# Fitting an antibody to a surface of small, polar side chains

How does an antibody grip a surface made largely of threonine, serine and alanine? This site on a Cache 3/Cache 2 fusion domain-containing protein offers hydroxyls, small nonpolar patches and some acidic groups. A binder has to replace the water around the polar atoms while fitting closely against short side chains.

Target sequence: MGYAYPGAEYISDTTAHTGRFAKICALEDSVIATLVAEDYTGNALTAVPLKATGEIYGIFTSVTLTSGTVVAYRI

Starting antibody Fv: VH: QVQLVQSGAEVKKPGSSVKVSCKASGYTFSKNLMHWVRQAPGQGLEWMGWILPLDDKTQYNEKFKGRVTITADKSTSTAYMELSSLRSEDTAVYYCARLEKHPSYWGQGTTVTVSS VL: DIQMTQSPSSLSASVGDRVTITCKASQNIDSNLAWYQQKPGKAPKSLISSATTLQSGVPSRFSGSGSGTDFTLTISSLQPEDFATYFCQQYRNTPYTFGQGTKVEIK

Backbone model:
Amino acid sequence: MGYAYPGAEYISDTTAHTGRFAKICALEDSVIATLVAEDYTGNALTAVPLKATGEIYGIFTSVTLTSGTVVAYRI
Amino acid sequence: QVQLVQSGAEVKKPGSSVKVSCKASGYTFSKNLMHWVRQAPGQGLEWMGWILPLDDKTQYNEKFKGRVTITADKSTSTAYMELSSLRSEDTAVYYCARLEKHPSYWGQGTTVTVSS
Amino acid sequence: DIQMTQSPSSLSASVGDRVTITCKASQNIDSNLAWYQQKPGKAPKSLISSATTLQSGVPSRFSGSGSGTDFTLTISSLQPEDFATYFCQQYRNTPYTFGQGTKVEIK
Repeated sequence: MGYAYPGAEYISDTTAHTGRFAKICALEDSVIATLVAEDYTGNALTAVPLKATGEIYGIFTSVTLTSGTVVAYRI
Repeated sequence: QVQLVQSGAEVKKPGSSVKVSCKASGYTFSKNLMHWVRQAPGQGLEWMGWILPLDDKTQYNEKFKGRVTITADKSTSTAYMELSSLRSEDTAVYYCARLEKHPSYWGQGTTVTVSS
Repeated sequence: DIQMTQSPSSLSASVGDRVTITCKASQNIDSNLAWYQQKPGKAPKSLISSATTLQSGVPSRFSGSGSGTDFTLTISSLQPEDFATYFCQQYRNTPYTFGQGTKVEIK
């Protein structure tokens, strides 16, 4: 069975993008300035590297880049 | 139009702290990183850190470990940088700035002089 | 930390000259490089972002080239208002770092 996300957001600027995202996929080597995740524990999600083709899964409510290009998939 | 207006010059003694303000207008303050950069007299530029006001997340240059605190007040669109345990080598012009891919916007600078 | 090394540290040139300033990163930064112009007593001004992208309002005599570790700012025909100090800056990794600057003086 394939995955069918209800939508996605293409992000290539450096402003905060808010929403509810299940996955972030890097289209090129990217650095995430800040990432806000629901039910997250651990170290702060700042200056997070995401290599090209890399994916990170969770429930993310905000993503902001300093460099690169990603697609964020909505829940 | 984007405007970053900083607080006035400060003269400080070694061991004290300074808190510089930067009031932003002309863009969505909460959704954009605010950087702090300093420049000692006759020297180059040195990045100190950033904050995203929306989530209050920060990243600091480890050179300033424990001495710098960057904060933001979304209700007044104002960012702050506090540098503690001041030394004579902290004498510099301090800038707030937006730096990333977009055209950069810089505050006018705040001169901080640390002398006995 | 990524070191940014500019050359030359200073140069003297005449109005109309072609000026080339280079910037070398100590490791690959892809195209995550900006160029700034700074005049005495003033905040820096952005000229180039993403190594090659001319910023709005910047005269077309400015151009940037390079990727990876080697970058160049070129002023095709120097004008009186171009006498200033120029900095490169990488934003690939924190801490962000700047070159030491290149002062362009009138001959």

All structures and binding outcomes here are computed, and none has been measured. H: and L: mark the binder's heavy and light chains, each numbered sequentially, and residues without a prefix belong to the target. Each trial makes one or more swaps in the parent, the best design so far.

## Trial 1: H:M34I

With H:M34I, would the binder hold the target more firmly?

Result: No, it is predicted to hold less firmly, and the parent stays. H:M34, in CDR-H1, has no steady target contact, and the variant cannot be placed reliably. Contacts do not explain the loss, though a branched isoleucine might disturb the loop's support.

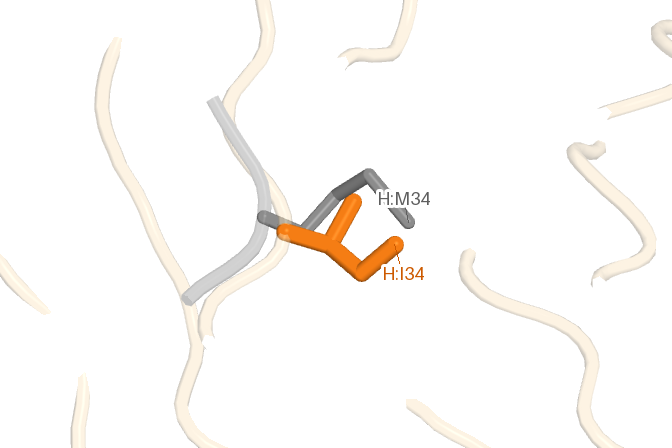
H:M34I, with the old side chain gray and the new one orange; target residues, blue in these close-ups, are too distant to appear. Each close-up shows one of several predicted models, with close polar atoms joined by dashes; the text counts only contacts that most of the models share.

## Trial 2: H:K31F

Is H:K31F positive, negative or null for predicted affinity?

Result: Strongly negative, so the swap is dropped. H:K31, in CDR-H1, rests against A16, and their backbones share a hydrogen bond. The variant's position on the target is uncertain. Phenylalanine keeps the backbone groups, so its bulky ring or missing charge is the likelier problem.

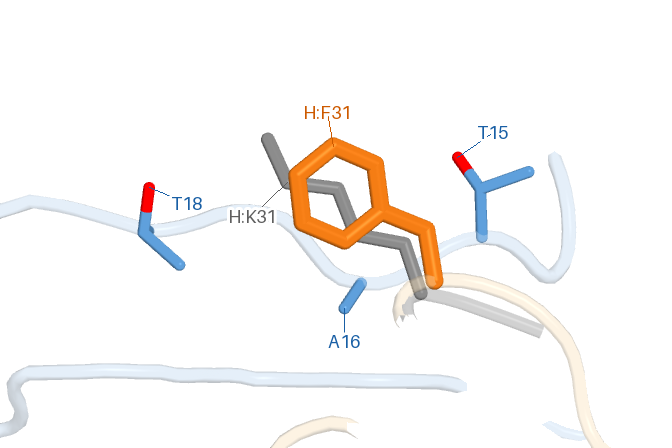
H:K31F overlaid on the parent's pose, near T15, A16 and T18.

## Trial 3: H:K57L

Does H:K57L compromise recognition of the target?

Result: Yes, predicted recognition suffers badly, and the lysine stays. H:K57, in CDR-H2, lies against the strand residue T34, while the leucine variant has no dependable binding arrangement. Lysine can pack with its carbon chain and leave its charged tip in water, which may suit this partly polar patch.

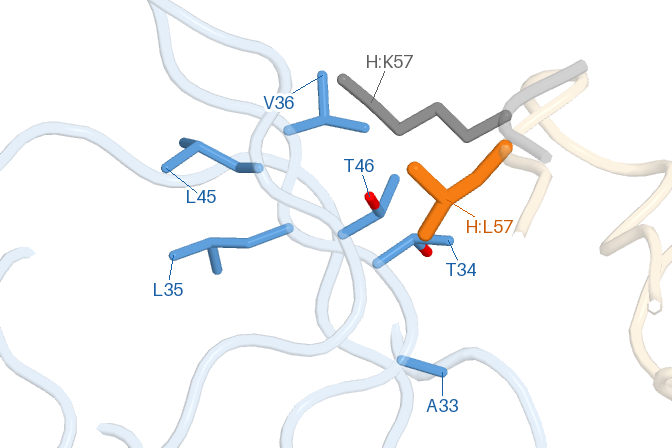
H:K57L overlaid on the parent's pose, with the target's A33 to V36, L45 and T46.

## Trial 4: H:K31I

Does H:K31I raise, lower or preserve binding?

Result: It lowers predicted binding sharply and is discarded. The lysine's contacts with A16 cannot be confirmed for isoleucine, because the complex is too uncertain. An aromatic and an aliphatic replacement have now both fared poorly, suggesting that this position needs something other than hydrophobic surface.

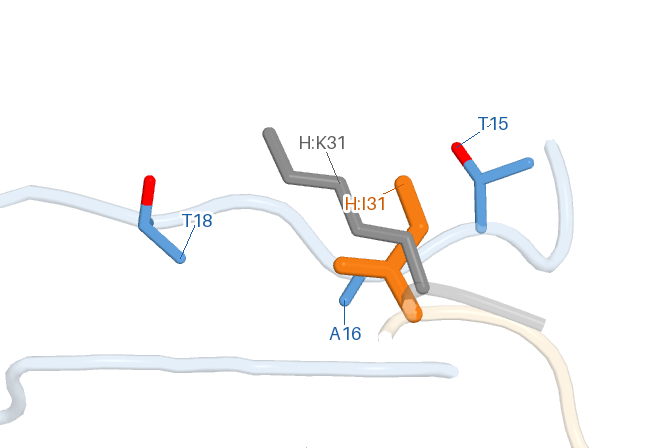
H:K31I overlaid on the parent's pose, beside T15, A16 and T18.

## Trial 5: H:K101Q

Does H:K101Q reduce affinity for the target?

Result: Yes, computed affinity seems to fall steeply, so the parent stands. H:K101, in CDR-H3, hydrogen bonds to the backbones of S12 and G68 and packs against T14. No trustworthy complex emerges with glutamine. It can also donate hydrogen bonds, but probably lacks the reach and charge to link these two target loops.

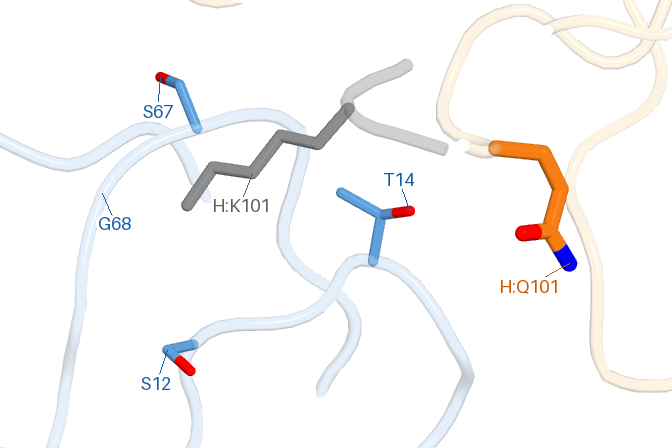
H:K101Q overlaid on the parent's pose, among S12, T14, S67 and G68.

## Trial 6: L:Y91K

Does the L:Y91K variant bind more tightly or more loosely than the parent?

Result: Far more loosely in the prediction, and it is set aside. L:Y91, in CDR-L3, only grazes T66, and the variant's docking is unresolved. So light a contact hardly accounts for the loss. The ring may instead help shape the binding surface in a way flexible, charged lysine cannot.

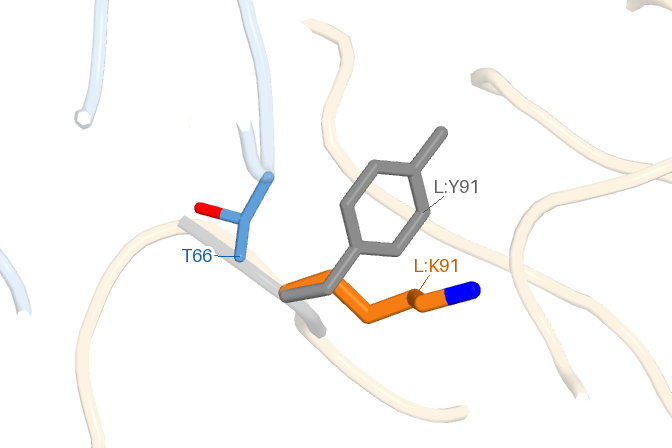
L:Y91K overlaid on the parent's pose, next to T66.

## Trial 7: H:W50Y, H:H102A and L:Y91G

With H:W50Y, H:H102A and L:Y91G together, would the binder hold on more firmly?

Result: No, the modelled hold is much weaker, and none is kept. In the parent, H:W50 in CDR-H2 brushes A33, L:Y91 brushes T66, and H:H102 in CDR-H3 has no steady partner. The variant cannot be positioned with confidence. Shrinking or removing three ring systems may hollow out the binding surface, but no single swap can be blamed.

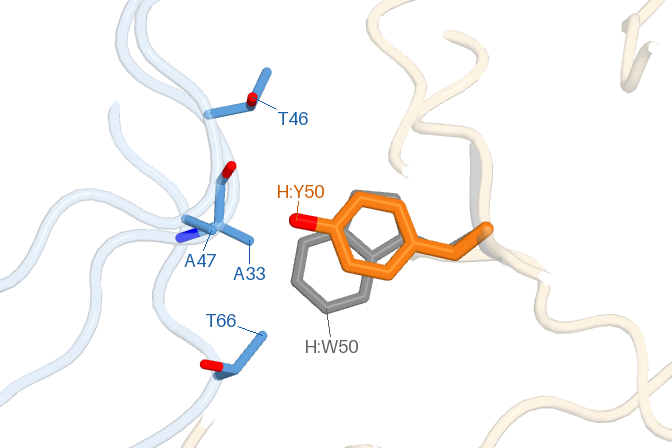
H:W50Y overlaid on the parent's pose, with A33, T46, A47 and T66.

## Trial 8: H:H102N

Is H:H102N positive, negative or null for predicted affinity?

Result: Negative by a wide margin, so histidine remains. H:H102 makes no lasting target contact in the parent, yet the asparagine variant yields no reliable complex. The contacts leave this unexplained. The ring might help position CDR-H3, including neighbouring H:K101.

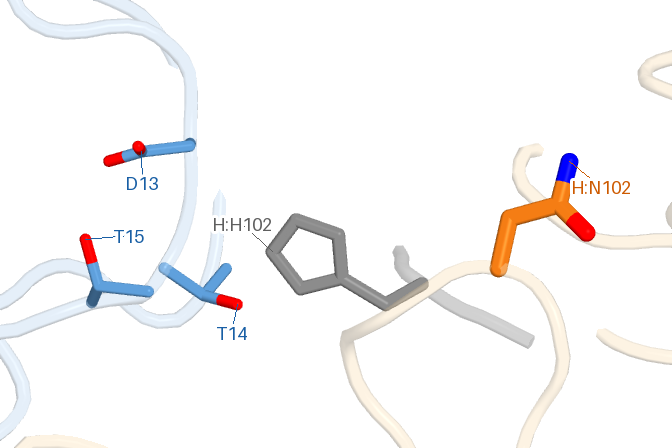
H:H102N overlaid on the parent's pose, near D13, T14 and T15.

## Trial 9: L:Y96K

Does L:Y96K compromise recognition of the target?

Result: Yes, severely according to the prediction, and the parent is unchanged. L:Y96, in CDR-L3, makes only glancing contact with T66, and the variant's placement is doubtful. This position commonly lies where the heavy and light chains meet, so losing the ring could unsettle their junction.

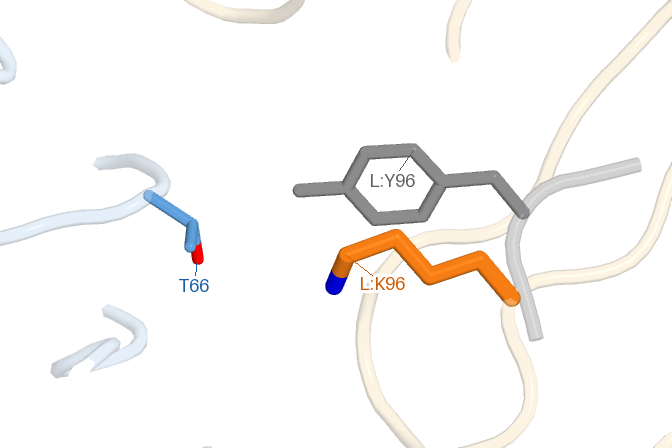
L:Y96K beside the target's T66.

## Trial 10: H:T58D, L:N32D and L:R92W

Do H:T58D, L:N32D and L:R92W together raise, lower or preserve binding?

Result: They greatly lower computed binding and are all dropped. In the parent, H:T58 in CDR-H2 has no steady contact, L:N32 in CDR-L1 skims S67, and L:R92 in CDR-L3 skims V31. The variant has no well-defined binding position. Adding two acids and removing a base may create repulsion from the target's acidic groups, such as D29, though the swaps are not separated.

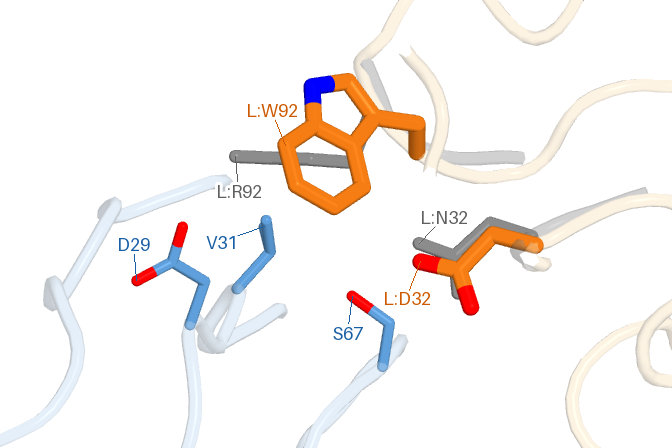
L:R92W and L:N32D overlaid on the parent's pose, with D29, V31 and S67.

## Trial 11: L:Y96S

Does L:Y96S reduce affinity for the target?

Result: Yes, predicted affinity seems to drop heavily, and tyrosine stays. Serine offers a hydroxyl in place of the ring that grazes T66, and the resulting complex is uncertain. Since charged lysine and small, neutral serine both do poorly, the missing ring is the simplest shared explanation.

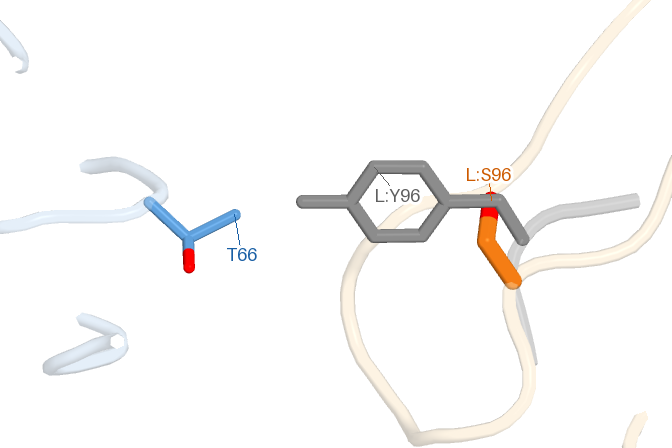
L:Y96S near the target's T66.

## Trial 12: L:N32Y

Does the L:N32Y variant bind more tightly or more loosely than the parent?

Result: More tightly in the prediction, and it becomes the parent. Where asparagine only skims S67, tyrosine packs against it and hydrogen bonds to E28 and the G68 backbone. Its longer reach and hydroxyl seem well suited to this polar patch.

Elsewhere, H:K57 gains packing with V36, H:Q59 gains packing with A47, and L:R92 hydrogen bonds to the D29 backbone. An unfavorable close approach between the like charges of L:D30 and D29 also disappears.

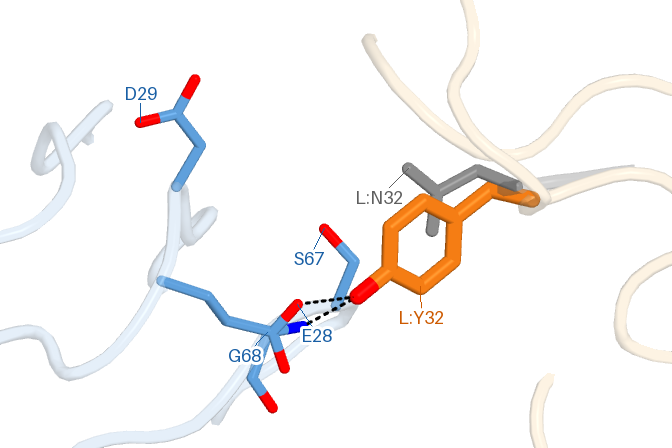
L:N32Y with E28, D29, S67 and G68.

## Trial 13: H:K31D, H:M34I and L:Y32N

With H:K31D, H:M34I and L:Y32N together, would the binder hold on more firmly?

Result: No, it is expected to hold far less firmly, so the L:Y32 parent stays. The swaps reverse the charge beside A16, repeat trial 1's change away from the target, and remove the tyrosine that reaches E28, S67 and G68. The variant cannot be placed reliably. Earlier trials make each swap a suspect, but their shares are unknown.

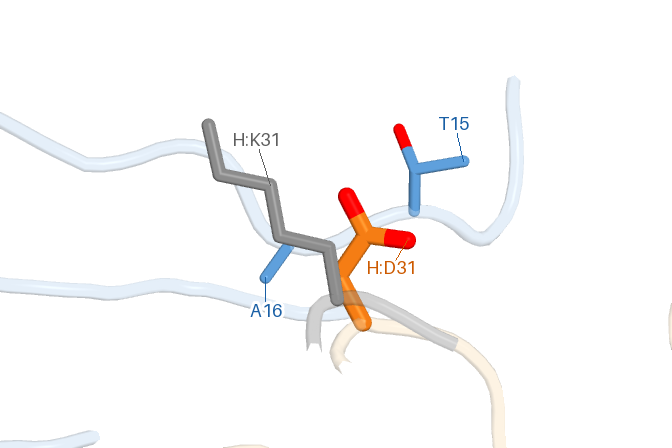
H:K31D beside T15 and A16.

## Trial 14: H:N32H, L:D30N and L:Y32N

Are H:N32H, L:D30N and L:Y32N together positive, negative or null for predicted affinity?

Result: Positive, and all three pass into the new parent. In CDR-H1, H:H32 packs against T15, which asparagine only brushes. L:D30 has no steady contact in the outgoing parent, while neutral L:N30 lightly touches D29. L:N32 gives up tyrosine's contacts but hydrogen bonds to S67.

H:K31 gains packing with T15, H:L52 with A16, and L:Y91 with S67, while L:R92 loses hydrogen bonds to S67 and the D29 backbone. A closer fit around T15 and less negative charge near D29 plausibly help, although neither is tested alone.

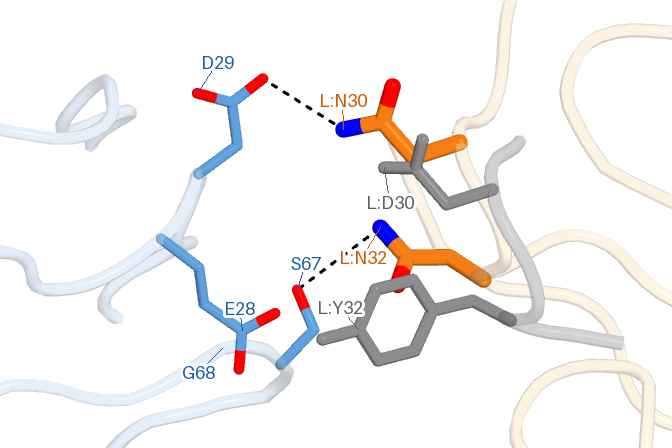
L:Y32N and L:D30N with E28, D29, S67 and G68.

## Trial 15: H:T58Q

Does H:T58Q compromise recognition of the target?

Result: Yes, modelled recognition declines, and threonine is retained. Both side chains make only marginal contact with T46. Nearby, H:D55 gains a hydrogen bond to S62 but stops packing against T34. This suggests a shift in CDR-H2 in which the new bond does not make up for the lost fit.

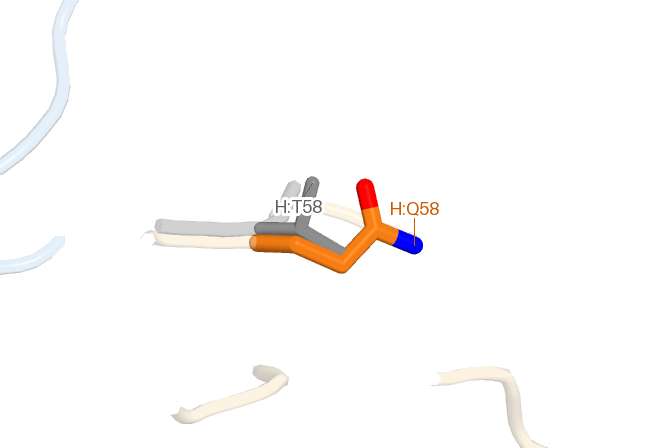
H:T58Q, with no target residue close enough to be drawn.

## Trial 16: H:K31E, H:H32Q and L:N30D

Do H:K31E, H:H32Q and L:N30D together raise, lower or preserve binding?

Result: They lower predicted binding substantially, and the parent stands. H:E31 keeps the backbone hydrogen bond and packing with A16 but loses T15, while H:Q32 still packs against T15. L:D30 puts a negative charge back beside D29, and L:N32 loses its bond to S67. With much of the packing intact, added negative charge is a plausible cause, though no swap is isolated.

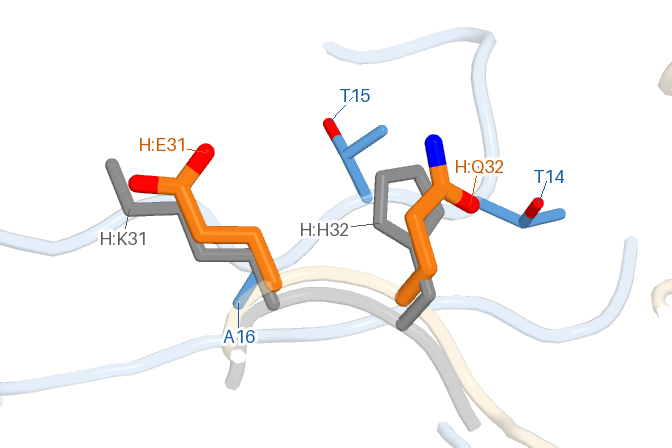
H:K31E and H:H32Q with T14, T15 and A16.

## What this target wants from a binder

The best design comes from trial 14 and is predicted, with a confidently modelled interface, to bind far better than the start. Because L:N32 is restored, it differs only by H:N32H and L:D30N.

Final design: VH: QVQLVQSGAEVKKPGSSVKVSCKASGYTFSKHLMHWVRQAPGQGLEWMGWILPLDDKTQYNEKFKGRVTITADKSTSTAYMELSSLRSEDTAVYYCARLEKHPSYWGQGTTVTVSS VL: DIQMTQSPSSLSASVGDRVTITCKASQNINSNLAWYQQKPGKAPKSLISSATTLQSGVPSRFSGSGSGTDFTLTISSLQPEDFATYFCQQYRNTPYTFGQGTKVEIK

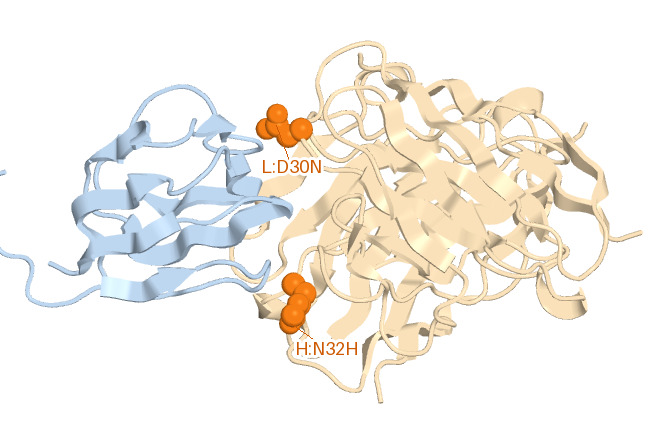
The final complex, with the target pale blue, the binder pale orange and side chains that differ from the start shown as orange spheres.

Along the target loop from S12 to A16, the predictions favor lysines at H:31 and H:101. H:K31 packs against T15 and A16, and H:K101 hydrogen bonds to the S12 backbone. Histidines at H:32 and H:102 fit against T15 and D13, with H:E100 against T14.

Across the strands and the adjoining T46–A47 loop, H:L33, H:W50 and H:L52 provide nonpolar packing. Long, flexible H:K57 spans T34, V36 and T46, while polar H:D55 and H:Q59 hydrogen bond to T34 and T46.

On the light chain, the predictions favor a neutral residue at L:30, with L:R92 forming a salt bridge to D29. L:32 suits a neutral hydrogen-bonding residue near S67, either tyrosine or asparagine depending on its surroundings. Tyrosine is preferred at L:91 and L:96.

The predictions argue against replacing the interface lysines, stripping out aromatic rings, or adding acids near D29 or at H:31, although the acids appear only in combined swaps. They also favor keeping H:M34 and H:T58, which matter despite having little or no contact with the target.